The surface that this binder covered on its target, a DUF2147 domain-containing protein from an unclassified Sphingomonas, was a patch of strands and loops. Aromatic and aliphatic side chains made up much of it, alongside a positively charged lysine and arginine.

Target sequence: MILSIVLSGAAYAADGITGDWVSQDGKGIVTIAPCGKALCGHITRLTEKARVEGPTTDSHNPNPALRTRSLVGVQVLYGFTEQDGKWEGKIYYPFQGKTYRAYISRQSATSLKVEGCWFIICRTVAWPAAH

Starting design, a helical minibinder of 74 residues: QSEEDLEKYLEAKEEFQEFLKKLKKKKKNGEEPDEEDFKELKRLAQKWLDAAEAMGEEEMAFDELEKELLEYLQ

Folding the sequences together gives this model.
Amino acid sequence: MILSIVLSGAAYAADGITGDWVSQDGKGIVTIAPCGKALCGHITRLTEKARVEGPTTDSHNPNPALRTRSLVGVQVLYGFTEQDGKWEGKIYYPFQGKTYRAYISRQSATSLKVEGCWFIICRTVAWPAAH
Amino acid sequence: QSEEDLEKYLEAKEEFQEFLKKLKKKKKNGEEPDEEDFKELKRLAQKWLDAAEAMGEEEMAFDELEKELLEYLQ
């Protein structure tokens, strides 16, 4: 039953939204992974588009002390928990320096639907799989 | 096509701002918005954002909407 152990590991990989995803502007790679009992997301890489167009630092952060830090390593998804195939948490948009309530769901095998909301208004964008 | 998109954007923005003005008057008169008021406010805000998206201005429209709603919420 050695093969069943490998299949058990594969079953744990079916979290729905974990993995590496390209942000909607094509500038960042966000890695979604477990953080305690929730999922979190961090910018793990910047694309060539980000290096050309900028910014590459967290320059719009509301805290002036954080504005010079590299965007690589910045947490952008906080505390995502699942309800009926939809993950709810908070998203930080470094280019606006703002944090919103967010909902993430799988749109297809290679795309996430990412919705950011404030009060009664929402924006929905797609994050394609990184590759 | 872009002239039509601009017209739809301006109409949606104006319609939202006029409705929000009505809600501000209600609040000034001691009346709170009801569920139907919030449904309409949400509908008009989304209509404005959709029109802005067609023009590539969704980010600016979202920021403007946030600012106006924060003013209303105090």

All structures and binding effects described here were computed, not measured. Each mutant was made from the best design so far, called the reference, and compared with it.

The first mutant, E66I+L69F, changed the binder's third helix. Glu66 had formed a salt bridge with target Lys98, hydrogen-bonded to Tyr100 and touched Trp118, while Leu69 lay against target Trp118, Phe119, Ile120 and Ile121. The predicted grip on the target loosened. No reliable bound arrangement emerged, so lost polar bonds and crowding by the larger ring both remained possible causes.

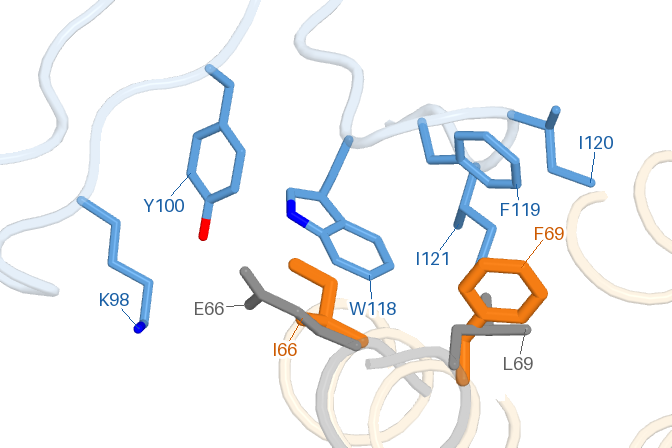
E66I+L69F near target Lys98, Tyr100 and Trp118 to Ile121, with old side chains gray, new ones orange and target residues blue. Throughout, dashed lines are the polar contacts of just the one model drawn; the description keeps to bonds found in a majority of the models.

K42R+F62L replaced Lys42, which rested on target Ile120 from the second helix, and Phe62, which reached target Tyr100, Ile121, Cys122 and Arg123 from the third. Benchmarked against the reference, this mutant ranked lower for predicted binding. Its position on the target was uncertain. Leucine may have been too small to cover what the aromatic ring had covered.

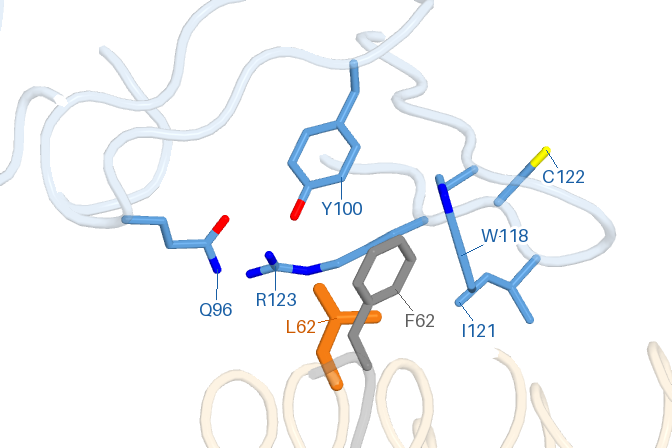
F62L among target Tyr100, Trp118, Ile121, Cys122 and Arg123.

E66P put proline in place of the glutamate that bonded to target Lys98 and Tyr100. Binding dropped, according to the model, and the binder could not be placed with confidence. Proline cannot make either side-chain bond and tends to disrupt helices, so it may have done harm in both ways.

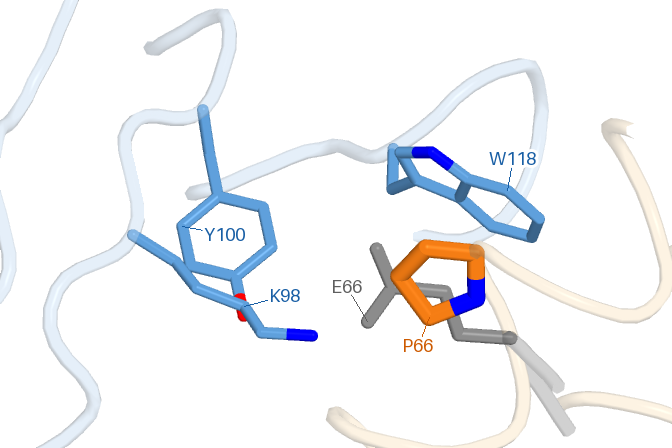
E66P beside target Lys98, Tyr100 and Trp118.

E66L exchanged the same glutamate, which also leaned on target Trp118, for leucine. Relative to the reference, it made the computed interaction weaker, again leaving no trustworthy complex. Because leucine suits helices well, this result pointed toward the loss of the carboxylate's bonds.

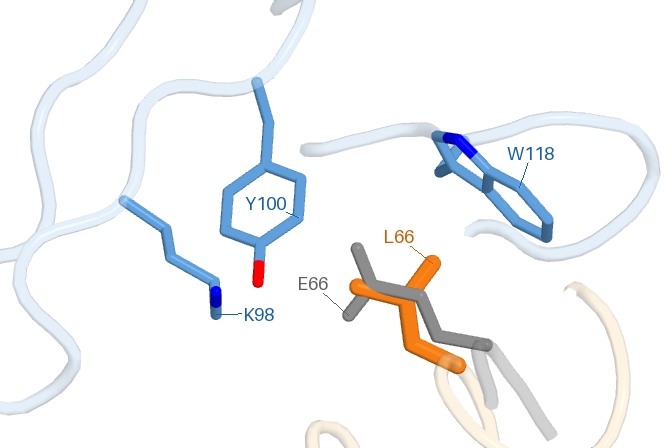
E66L with target Lys98, Tyr100 and Trp118.

D63E+L73A, both in the third helix, lengthened Asp63, which had no consistent target contact, and shortened Leu73, which lay against target Phe119. Binding was expected to be weaker than the reference's. The new contacts could not be established, but alanine plausibly left the target's phenylalanine less well covered.

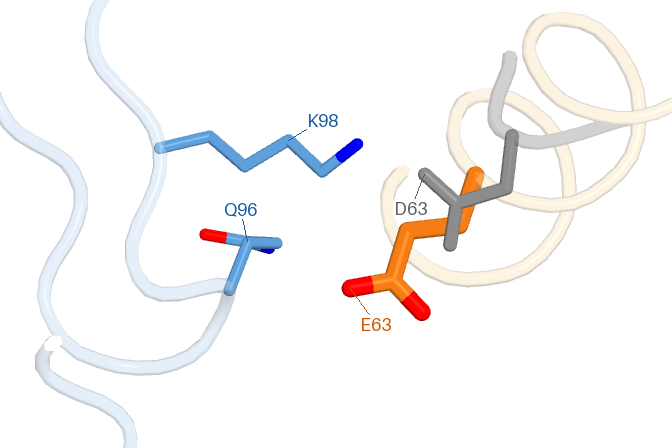
D63E near target Gln96 and Lys98.

L49W+E58P altered Leu49 in the second helix, which grazed target Ile121 and Cys122, and Glu58 in the third, which rested against target Arg123. Versus the reference, still the starting design, it was predicted to bind worse. With no dependable complex to inspect, tryptophan's bulk and proline's backbone constraints were both candidate explanations.

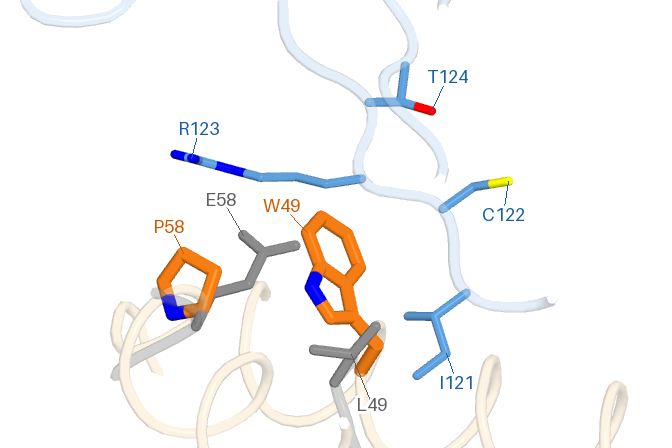
L49W+E58P beside target Ile121, Cys122, Arg123 and Thr124.

E58G+E59Q removed two neighboring negative charges: Glu58, against target Arg123, and Glu59, hydrogen-bonded to target Gln96. The modelled grip tightened greatly, and this mutant became the reference. Gly58 only brushed Arg123, but Gln59 hydrogen-bonded to it while resting on Gln96. In the binder's second helix, Glu53 gained a salt bridge with Arg123, and Gln46 a hydrogen bond to the backbone of target Cys122. Removing acids near an arginine might seem costly, yet here it may have let the arginine settle among better-placed partners. Neither substitution was tested alone, so the credit belonged to the pair.

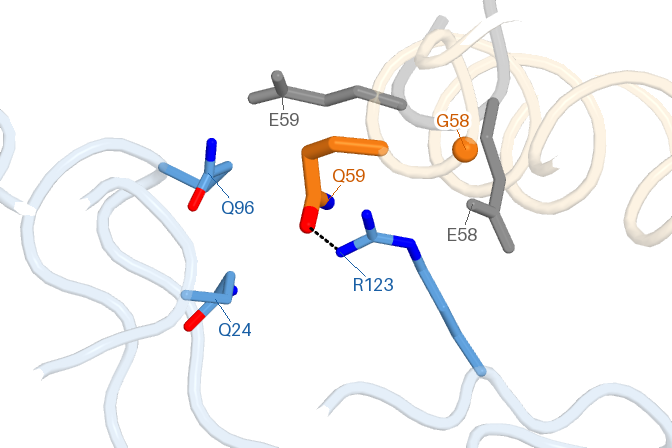
E58G+E59Q with target Gln24, Gln96 and Arg123.

E7Q+L70K changed Glu7, a first-helix residue without a regular target partner, and Leu70, which touched target Trp118 from the third helix. It ranked about level with the reference for predicted binding and was not kept. Lys70 still lay on Trp118, though close to the like charge of target Lys98, while binder Gln59 lost contact with Gln96 and binder Phe62 with Trp118. Lysine's long hydrocarbon stem probably stood in for leucine.

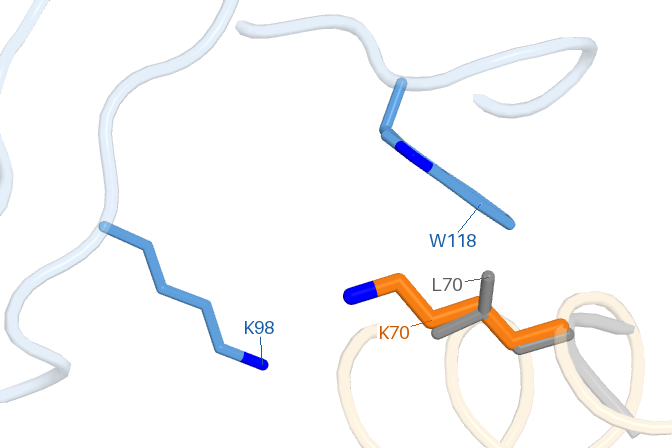
L70K next to target Lys98 and Trp118.

K22M replaced another first-helix residue with no lasting target contact. Binding held steady in the model, and the reference stayed. Methionine found no partner either, which likely explained the indifference.

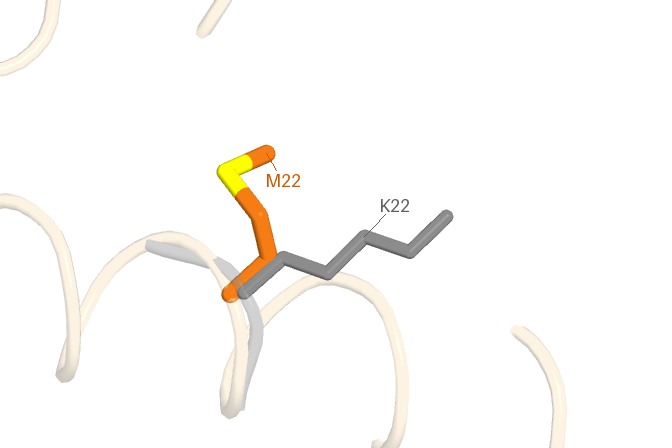
K22M, with no target residue near enough to be drawn.

E53R+L70M reversed the charge of Glu53, the salt-bridge partner of target Arg123, and swapped the leucine on target Trp118 for methionine. The pair weakened the predicted interaction relative to the reference. Met70 kept its contact, but Arg53 merely grazed target Thr124. Binder Gln46 lost its bond to target Cys122, and binder Gln59 its contact with Gln96. New contacts, including a bond from the binder's Gly58 backbone to Arg123, apparently did not compensate. The broken salt bridge was a likely cause.

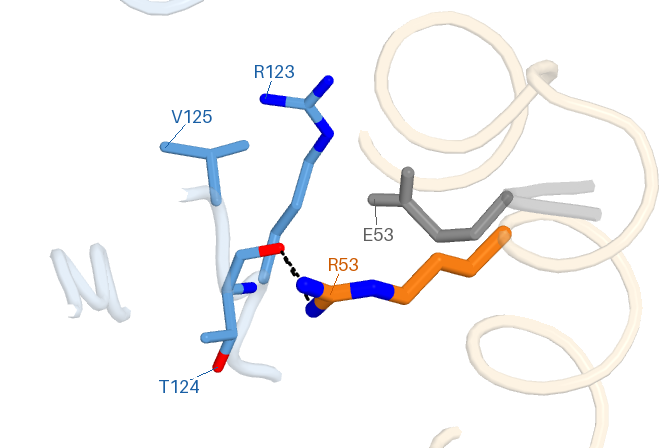
E53R near target Arg123, Thr124 and Val125.

E66V placed a short, branched side chain where glutamate had engaged target Lys98, Tyr100 and Trp118. The expectation for this mutant was weaker binding than the reference's. Val66 retained only the Trp118 contact, and binder Gln59 and Phe62 slipped from target Gln96 and Trp118, respectively. As with leucine, a nonpolar surface seemed unable to replace the salt bridge and hydrogen bond.

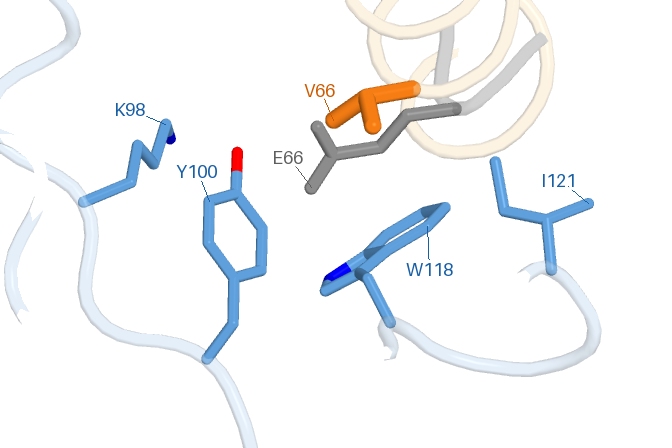
E66V among target Lys98, Tyr100, Trp118 and Ile121.

D63N neutralized Asp63, which in this reference lightly touched target Gln96 and Tyr100. The mutant was computed to bind about equally well and was set aside. Asn63 brushed only Gln96, and binder Gln59 no longer rested on that residue, suggesting that these peripheral contacts mattered little.

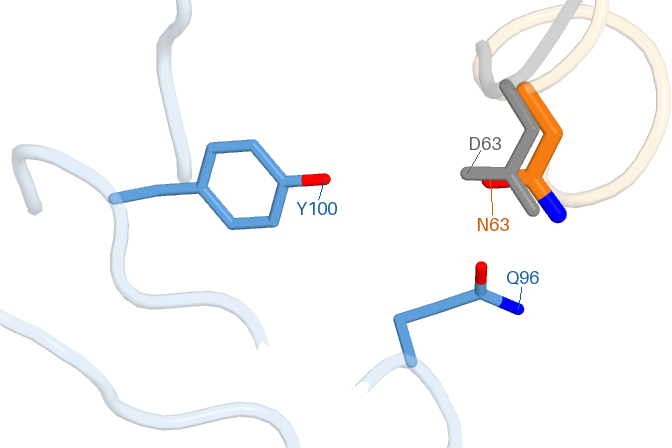
D63N beside target Gln96 and Tyr100.

K42R, now by itself, replaced the lysine lying on target Ile120. The predicted grip neither tightened nor loosened, so lysine stayed. Arginine made the same contact, presumably through its similar stem. This cast suspicion on F62L in the earlier K42R+F62L mutant, although the reference had changed since then.

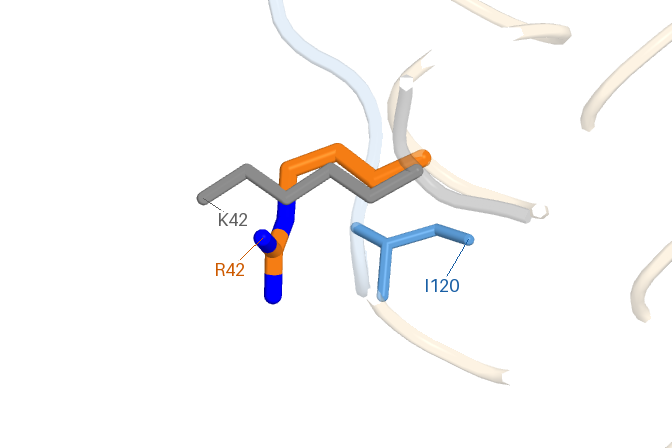
K42R with target Ile120.

F62L+E66K shrank Phe62, then touching target Tyr100, Trp118 and Ile121 to Arg123, and reversed the charge of Glu66, the partner of target Lys98 and Tyr100. Set against the reference, it ranked far lower for modelled binding. No convincing complex was found. Repulsion between the new lysine and Lys98 may have compounded the loss of aromatic packing.

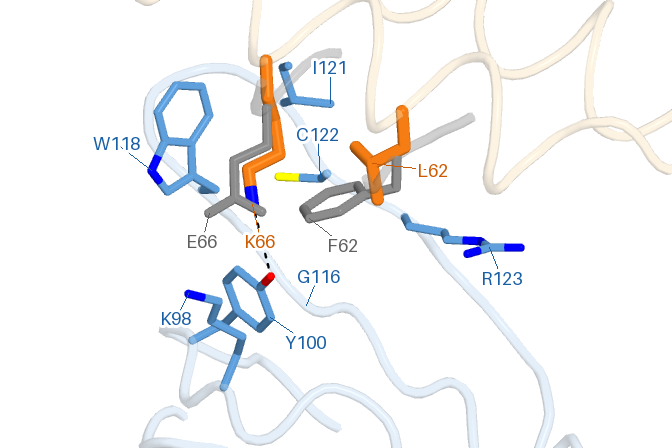
F62L+E66K amid target Lys98, Tyr100, Trp118, Ile121 and Arg123.

L65A trimmed a third-helix leucine that only skimmed target Ile121. Binding rose in the model, and the mutant became the reference. Ala65 still skimmed Ile121, while binder Leu49 now packed against it. Binder Glu53 kept its salt bridge but no longer packed on target Arg123, and binder Phe62 left target Trp118. The smaller residue may have let the helices settle differently, though the contacts did not clearly explain the gain.

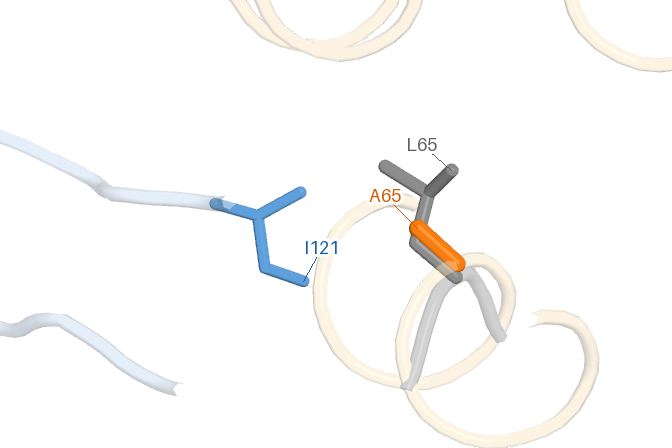
L65A next to target Ile121.

Q46N+E53M shortened Gln46, bonded to the backbone of target Cys122, and removed the charge that paired Glu53 with target Arg123. Compared with the reference, the computed interaction became far weaker. Asn46 bonded to the backbones of target Ile120 and Cys122, and binder Asp63 gained a bond to target Gln96, but Met53 scarcely reached target Arg123 and Thr124. As with E53R, the missing salt bridge was the leading suspect, and extra hydrogen bonds did not appear to offset it.

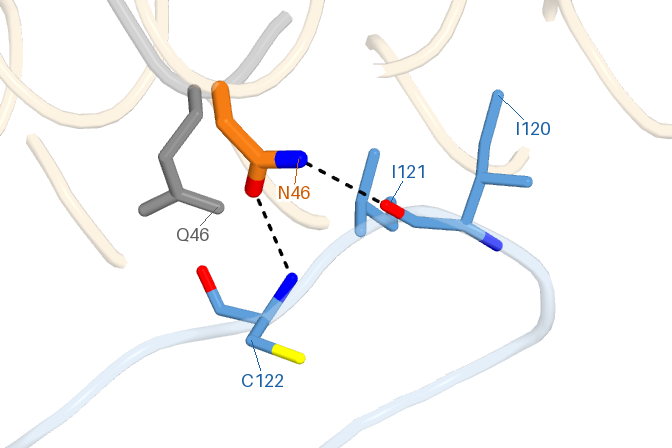
Q46N alongside target Ile120, Ile121 and Cys122.

K42W+E66D put a large ring in place of the lysine on target Ile120 and shortened the acid that bonded to target Lys98 and Tyr100. Binding was expected to be far weaker than the reference's, and the binder's placement was unresolved. Aspartate may have kept the charge without the necessary reach, or tryptophan may have crowded the target's loop.

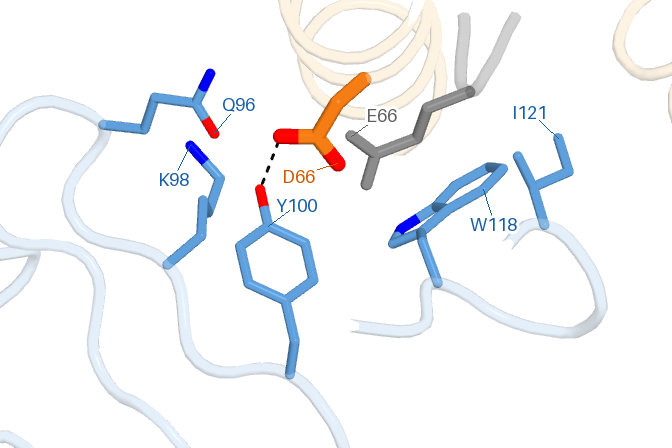
E66D near target Lys98, Tyr100 and Trp118.

The best design overall carried E58G+E59Q+L65A. It was predicted to bind far better than the start, with a confidently modelled interface.

Final sequence: QSEEDLEKYLEAKEEFQEFLKKLKKKKKNGEEPDEEDFKELKRLAQKWLDAAEAMGEGQMAFDEAEKELLEYLQ

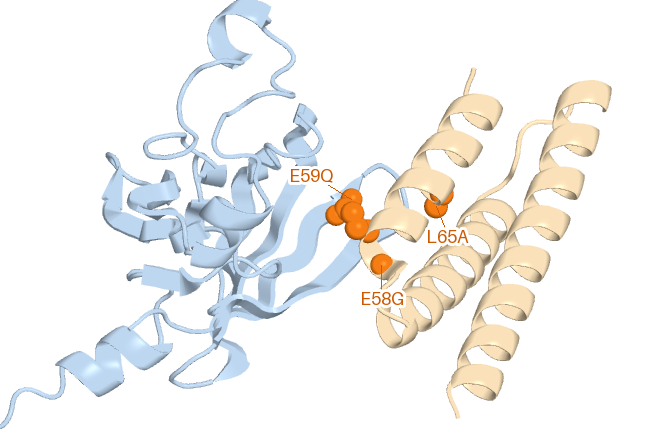
The whole final complex, with the target pale blue, the binder pale orange and the side chains that differ from the start as orange spheres.

The predictions favored a binder that covered the target's hydrophobic stretch from Trp118 to Ile121, here with Phe38, Leu41, Leu49, Leu69, Leu70, Leu73 and the stem of Lys42, and that laid an aromatic ring, Phe62, across target Tyr100 and Ile121 to Arg123. Long polar side chains could serve at binder positions 42 and 70. Around this core, the predictions favored a glutamate for each positive charge: binder Glu66 for target Lys98, with a further bond to Tyr100, and binder Glu53 for target Arg123. Glu66 had the firmest support, since it was replaced on its own. Binder Gln46 and Gln59 added hydrogen bonds to the Cys122 backbone and to Arg123, and small residues were preferred at position 65 and, together with Gln59, at 58.

The changes to avoid were nonpolar residues or proline at binder position 66 and, on the less certain evidence of paired substitutions, shortening or reversing that acid, removing the acid at 53, shrinking Phe62 or Leu73, and introducing bulky rings at 42, 49 or 69 or proline at 58.